A minibinder against a CdiI immunity protein domain

The surface covered by the binder was a short stretch of loop and helix on a CdiI immunity protein domain-containing protein from Gammaproteobacteria. It offered aromatic rings, a proline and charges of both signs. The structures and the effects on binding described here were all computed, and none was measured.

Target sequence: MNLKEHTERICSLLEHSSYEEEAESIQDMYYKVEHLETNHAERISALENLISRCHPRWLGDYYIAGLSYQEWTNLIASFKKKLLKEIKRSRN

Starting binder, 66 residues: NNLDMSNFSPEDRADVDAVFAELEALRPYLTEAEFESFRSRMLAAKTYTDFWAPFHESKVLVRERQ

Predicted starting complex, target first:
């Protein structure tokens, strides 16, 4: 699952569980990742923002319909790993 | 307590007391056996995610009872 597909999956799960504001905020950050050049400061900031959400007190603290906690935390961890790879590509 | 925090970040180590305090606040909604089970599982964790897992489960259980 590529980074775009991962973002869409997380946002779909959040929306289905009635966390529409969080899903919208993630989509707004990912829009910058999609549409800004790799080394652009605002793109890097959006990636850092998304990475900071991948934590038990933030994304991990939602109650996701249809997933176990382990399934949800595995999805978040995989998303974080892809975000970290992407931000490394942004370094000059 | 005997929690092994060697794999916790400094920020997560600083959060541990708060998480235990939050679990204590759930005590009125849990049986004594349930509380001790969640607490014991938290103490046995080796990563912060594994530490958080039983705490999250306790919140789900309390939420389901309301």
């Amino acid at each position: 699952m590529n980074l775009k597909e991962h973002t869409e999956r997380i946002c779909s799960l959040l929306e289905h569980s009635s966390y529409e504001e969080e899903a919208e905020s993630i989509q707004d950050m990912y829009y910058k990742v999609e549409h800004l050049e790799t080394n652009h400061a605002e793109r890097i900031s959006a990636l850092e923002n998304l990475i900071s959400r991948c934590h038990p007190r933030w994304l991990g603290d939602y109650y996701i319909a249809g997933l176990s906690y382990q399934e949800w935390t595995n999805l978040i961890a995989s998303f974080k790993k892809k975000l970290l790879k992407e931000i490394k590509r942004s370094r000059n | 307590n005997n929690l092994d925090m060697s794999n916790f970040s400094p920020e997560d180590r600083a959060d541990v007391d708060a998480v235990f305090a939050e679990l204590e606040a759930l005590r009125p909604y849990l049986t004594e056996a349930e509380f001790e089970s969640f607490r014991s599982r938290m103490l046995a964790a080796k990563t912060y995610t594994d530490f958080w897992a039983p705490f999250h489960e306790s919140k789900v259980l309390v939420r389901e009872r309301q």

On the target, H55, P56, R57, Y62 and Y63 lay in loops, and G60, D61, Y69 and T73 in helices. The binder faced this site with its first and third helices. Each round altered the current lead, initially the starting design, and was compared with it.

Round 1. The binder received D to Y at position 15, A to Y at 53 and R to F at 63. D15, in the first helix, had formed a salt bridge with target R57, while in the third helix A53 had rested against target Y69 and R63 against target Y63. The result was a large predicted loss, and the variant could not be placed reliably. Removal of the charge pair or crowding at position 53 may have contributed.

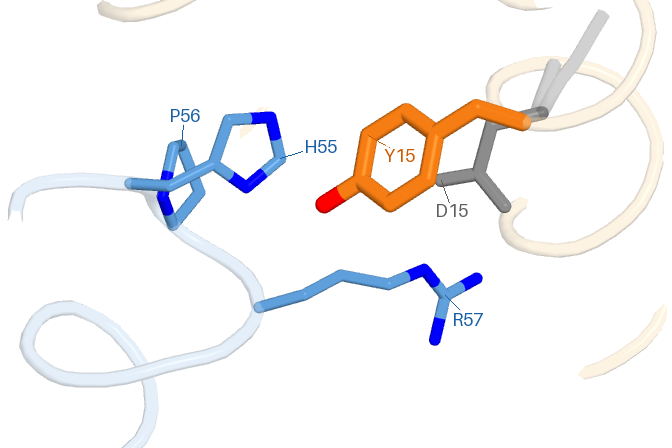
D to Y at position 15, laid onto the earlier design's pose near target H55, P56 and R57, with the old side chain gray, the new one orange and target residues blue. Each close-up shows one of several predicted models, with close polar atoms joined by dashes; only those that persist from model to model count as bonds in the text.

Round 2. The changes were V to F at position 19, Y to D at 48 and R to F at 63. V19 had only grazed target R57, Y48 had lain against target P56, and R63 against target Y63. Computed binding went down sharply, leaving no dependable model of the complex. A small, charged aspartate would be a poor substitute for a ring covering proline, although its share of the loss was unknown.

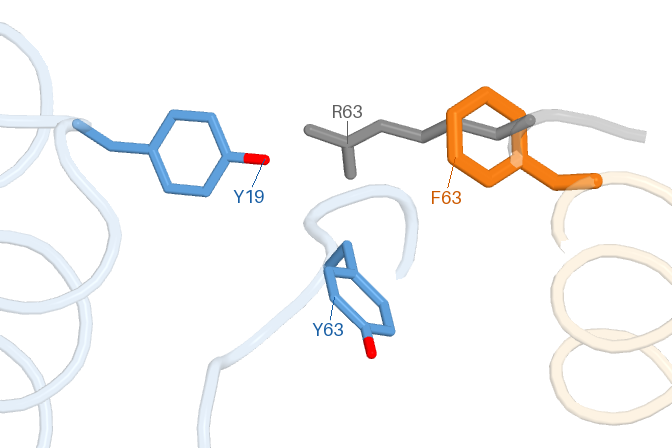
R to F at position 63, with target Y19 and Y63.

Round 3. This round combined P to E at position 10, V to T at 19 and H to N at 56. P10 had made no lasting contact and V19 had brushed target R57, whereas H56 had packed against target Y63 and Y69. The variant ranked worse, and its placement was uncertain. Losing the histidine ring was a plausible cause, since asparagine offers tyrosines less surface.

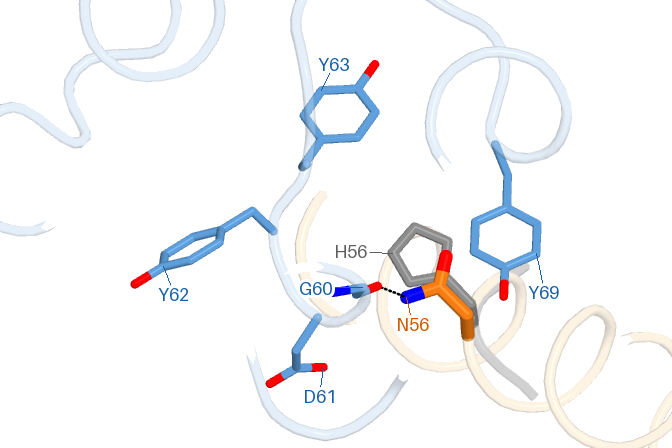
H to N at position 56, with target G60, D61, Y62, Y63 and Y69.

Round 4. A single change, W to R at position 52, replaced the third-helix ring that had covered target P56 and R57. It was predicted to be deleterious, and no convincing binding geometry emerged. A flexible cation probably made a poorer partner than a flat aromatic face for a proline and another arginine.

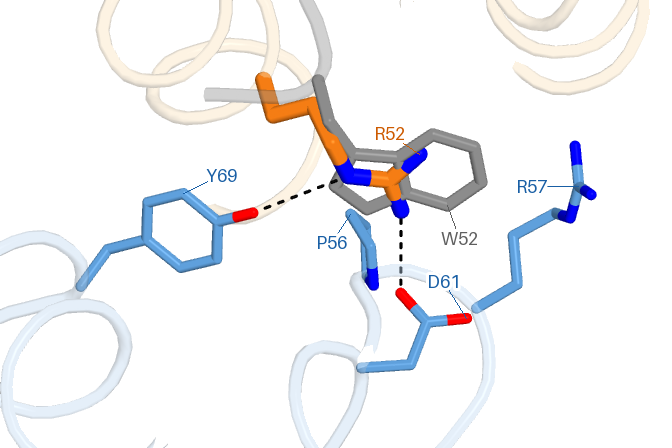
W to R at position 52, with target P56, R57, D61 and Y69.

Round 5. D to Q at position 15 put a neutral amide in place of the carboxylate paired with target R57. The change was computed to be unfavorable, and the binder's position was left unresolved. Glutamine can hydrogen-bond but cannot form a salt bridge, which suggested that the negative charge mattered, though the added length could also have interfered.

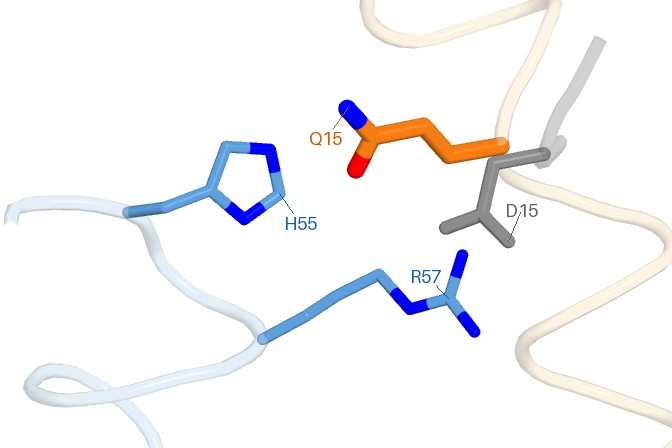
D to Q at position 15, with target H55 and R57.

Round 6. The variant carried D to F at position 12, A to Q at 53 and R to F at 63. D12 had hydrogen-bonded to target H55, A53 had met target Y69, and R63 had met target Y63. Together they gave a predicted loss, with no trustworthy arrangement of the two chains. Phenylalanine could not have kept the aspartate's hydrogen bond, but the other changes might equally have been responsible.

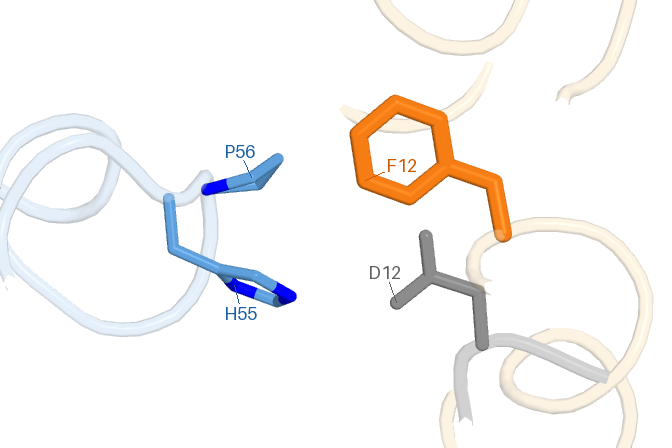
D to F at position 12, with target H55 and P56.

Round 7. D to W at position 15 was joined by V to I at 60 and R to L at 63. D15 had paired with target R57, and V60 and R63 had both leaned on target Y63. The design ranked far worse and yielded no reliable complex. As in rounds 1 and 5, the acid at position 15 was gone, consistent with a need for its charge, though the accompanying changes blurred the evidence.

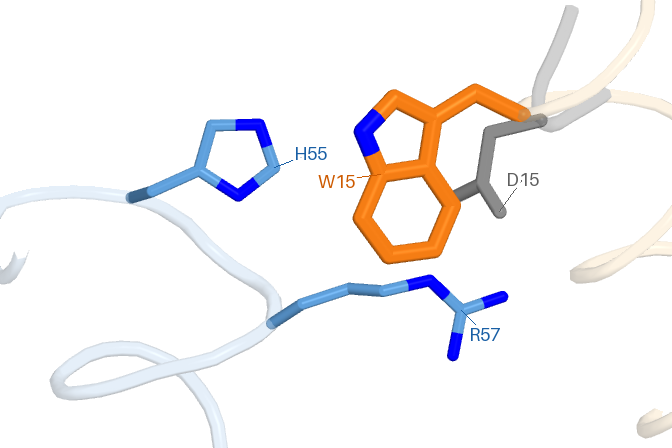
D to W at position 15, laid onto the earlier design's pose, with target H55 and R57.

Round 8. The only change was W to Y at position 52, where tryptophan had packed against target P56 and R57. It brought a large predicted gain, and this design became the current lead. Tyrosine kept those contacts and also reached target D61, packing against it and forming a hydrogen bond. Binder H56 now touched D61 as well. The likely advantage was a ring that still covered the loop while presenting a hydroxyl to the carboxylate.

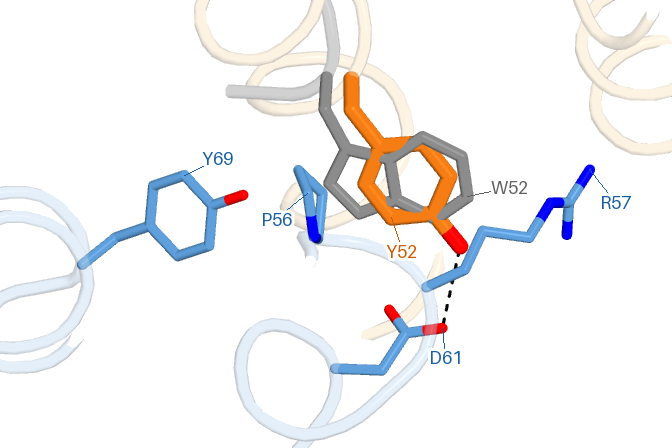
W to Y at position 52, with target P56, R57, D61 and Y69.

Round 9. The third helix received T to V at position 49, V to L at 60 and E to A at 64. In the current lead, T49 had just skimmed target P56 and Y69, V60 had contacted target Y63, and E64 had no steady partner. Computed binding went up markedly, and all three changes were carried forward. V49 packed against target T73, L60 added a backbone hydrogen bond to the packing on target Y63, and A64 stayed clear of the target. Binder H56 gained hydrogen bonds involving the backbone, with target Y62 and Y63. The helix may have settled more snugly, but no one change could be credited.

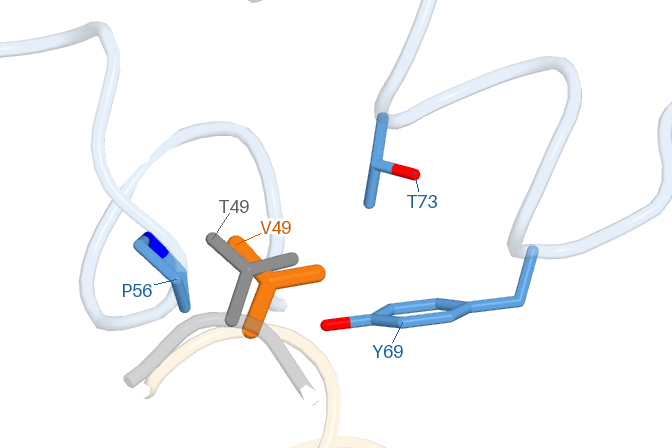
T to V at position 49, with target P56, Y69 and T73.

Round 10. Y to R at position 52 replaced the ring that had spanned target P56, R57 and D61 and hydrogen-bonded to D61. This was predicted to be strongly deleterious, and the binder had no well-defined placement. Arginine might have paired with D61, but any such attraction seemed insufficient to offset the missing ring and a positive charge near target R57.

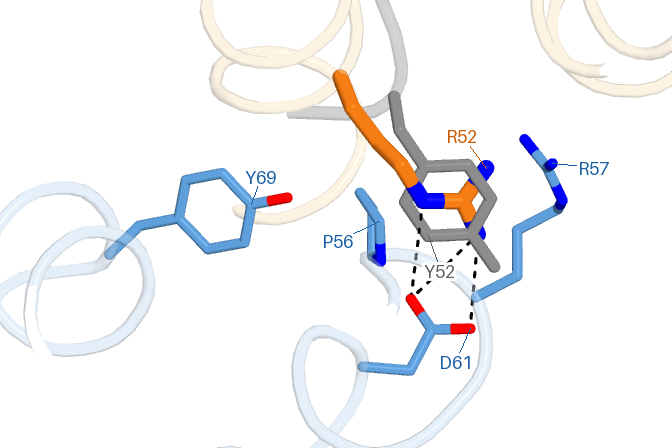
Y to R at position 52, with target P56, R57, D61 and Y69.

Round 11. The changes were V to E at position 49, H to N at 56 and L to V at 60. V49 had touched target T73 and L60 target Y63, while H56 had nestled among target D61, Y62, Y63 and Y69 through packing and hydrogen bonds. A large predicted loss followed, without a credible model of the bound state. Shrinking the well-connected histidine was again a suspect, as was placing a charge at a packing position.

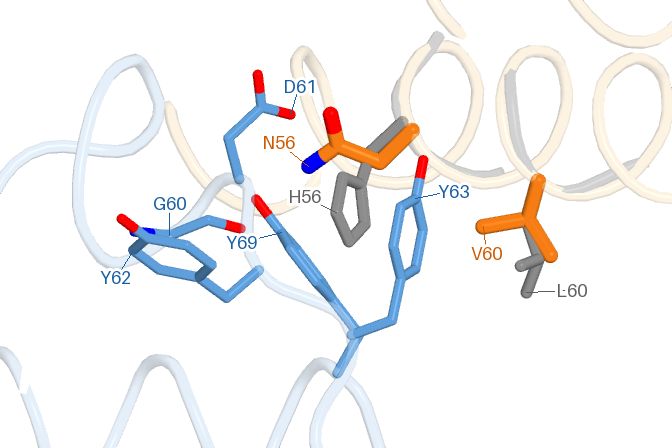
H to N at position 56 and L to V at 60, laid onto the earlier design's pose, with target G60, D61, Y62, Y63 and Y69.

Round 12. V to I at position 49 added one carbon to the side chain lying against target T73. The change was predicted to be neutral and was not retained. Isoleucine kept T73 and extended to target Y69. The position apparently accommodated either branched hydrocarbon, and the extra contact brought no evident benefit.

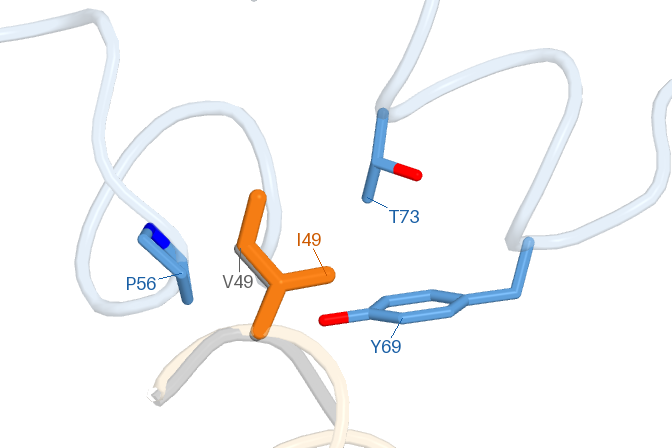
V to I at position 49, with target P56, Y69 and T73.

Round 13. Y to M at position 48 replaced a ring that, in the current lead, rested on target H55 and P56. Computed binding fell steeply. Methionine held P56 but not H55. Elsewhere, binder Y52 lost its contacts with target D61 and binder H56 its hydrogen bond to that residue, although binder D15 gained packing against target R57. The rigid tyrosine had probably helped to position the helix for its neighbors' interactions.

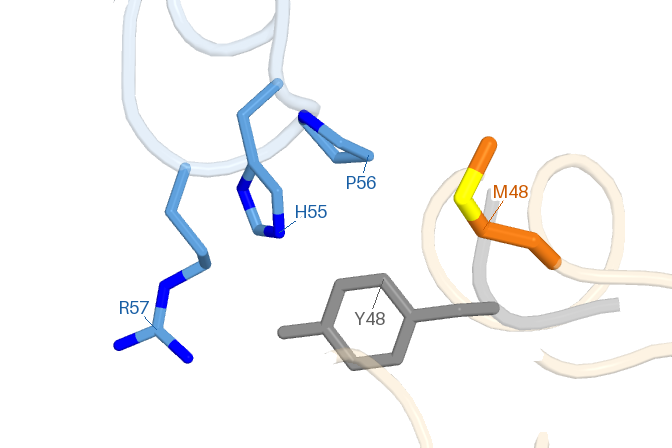
Y to M at position 48, with target H55, P56 and R57.

Round 14. Y to W at position 52 restored the original residue, in place of the tyrosine that covered target P56, R57 and D61 and hydrogen-bonded to D61. The variant ranked about the same, so tyrosine stayed. Tryptophan packed against the same residues and hydrogen-bonded to the backbone of P56 instead, while binder D15 gained packing on R57. The advantage seen in round 8 thus seemed to depend on context: after the changes of round 9, either ring could reach D61 and find a polar partner.

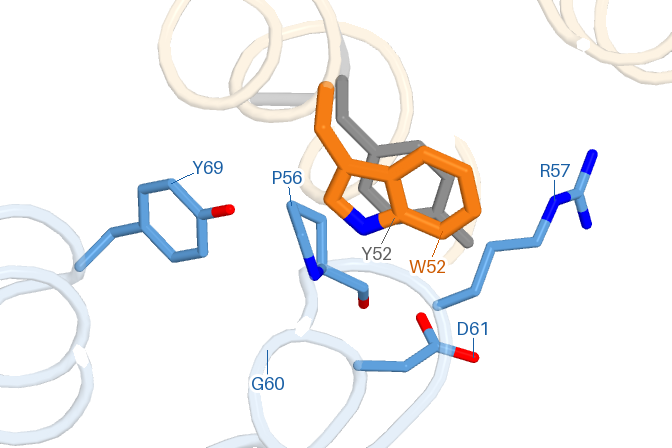
Y to W at position 52, with target P56, R57, G60, D61 and Y69.

Round 15. This variant combined Y to K at position 48, Y to E at 52 and R to L at 63. Y48 had covered target H55 and P56, Y52 target P56, R57 and D61, and R63 had lain on target Y63. The set was computed to be highly unfavorable, and no dependable complex was obtained. Replacing both rings with flexible, charged chains probably uncovered P56, and E52 may also have been repelled by D61.

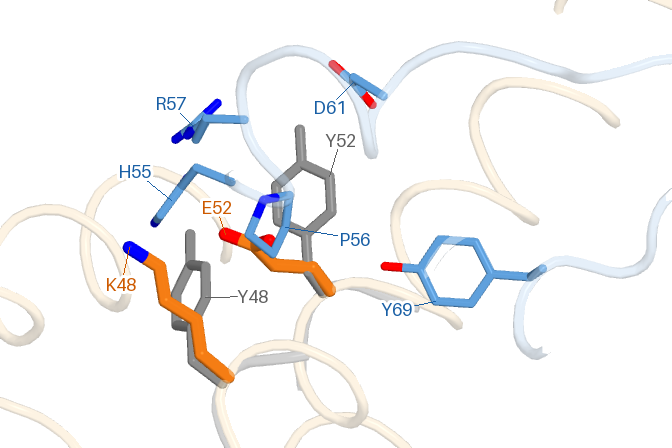
Y to E at position 52 and Y to K at 48, laid onto the earlier design's pose, with target H55, P56, R57, D61 and Y69.

Round 16. A to G at position 45 accompanied Y to R at 52 and L to A at 60. A45, in a loop, had no regular target contact, Y52 had bridged target P56, R57 and D61, and L60 had engaged target Y63. The design ranked much worse. G45 still had no steady partner, and R52 formed a salt bridge with D61 but sat close to the like charge of R57. A60 still touched Y63, without the backbone hydrogen bond. Binder D12 and Y48 lost their interactions with target H55, and binder H56 its hydrogen bond to D61. The repulsion offered a possible explanation for rounds 4 and 10 too, though here the other changes may have added to the loss.

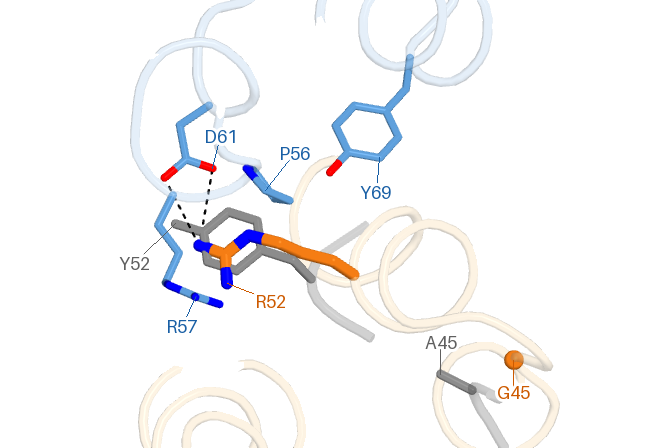
Y to R at position 52 and A to G at 45, with target P56, R57, D61 and Y69.

Round 17. K to R at position 59 exchanged one cation for another at a third-helix salt bridge with target D61. Computed binding went down, and lysine was kept. Arginine still formed the salt bridge, so the contacts did not explain the loss.

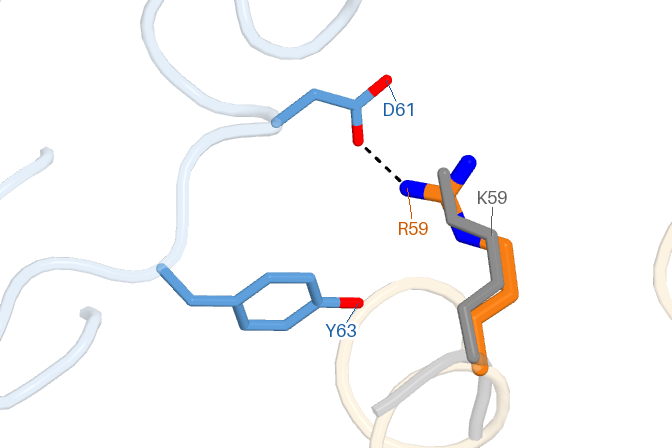
K to R at position 59, with target D61 and Y63.

The best design was the lead established in round 9, which ranked far better than the start and had a confidently predicted interface. It carried T to V at position 49, W to Y at 52, V to L at 60 and E to A at 64.

Final binder: NNLDMSNFSPEDRADVDAVFAELEALRPYLTEAEFESFRSRMLAAKTYVDFYAPFHESKLLVRARQ

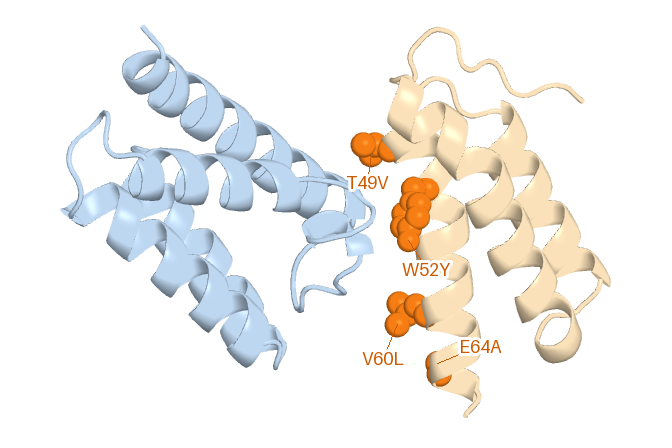
The whole final complex, with the target pale blue, the binder pale orange and the side chains that differ from the start as orange spheres.

The predictions favored a binder that covered the target's H55 to R57 loop with aromatic rings and placed complementary charges around them. Binder position 48 was best served by tyrosine, over target H55 and P56. Position 52 called for a ring able to hydrogen-bond: tyrosine, or tryptophan in the final background. Binder H56 lay at the center, among target D61, Y62, Y63 and Y69, although it was only ever replaced alongside other changes. Valine or isoleucine suited position 49 against target T73, and the best design set A53 against target Y69 and L60 and R63 against target Y63.

Among the polar contacts, the predictions favored aspartate at binder position 15, facing target R57, and lysine at 59, facing target D61. Binder D12 bonded to target H55 and binder E22 paired with R57, but neither was tested alone. The changes to avoid, on this computed evidence, were removing the acid at 15, giving up the ring at 48, placing arginine at 52 beside the target's own arginine, and assuming that arginine could stand in for lysine at 59.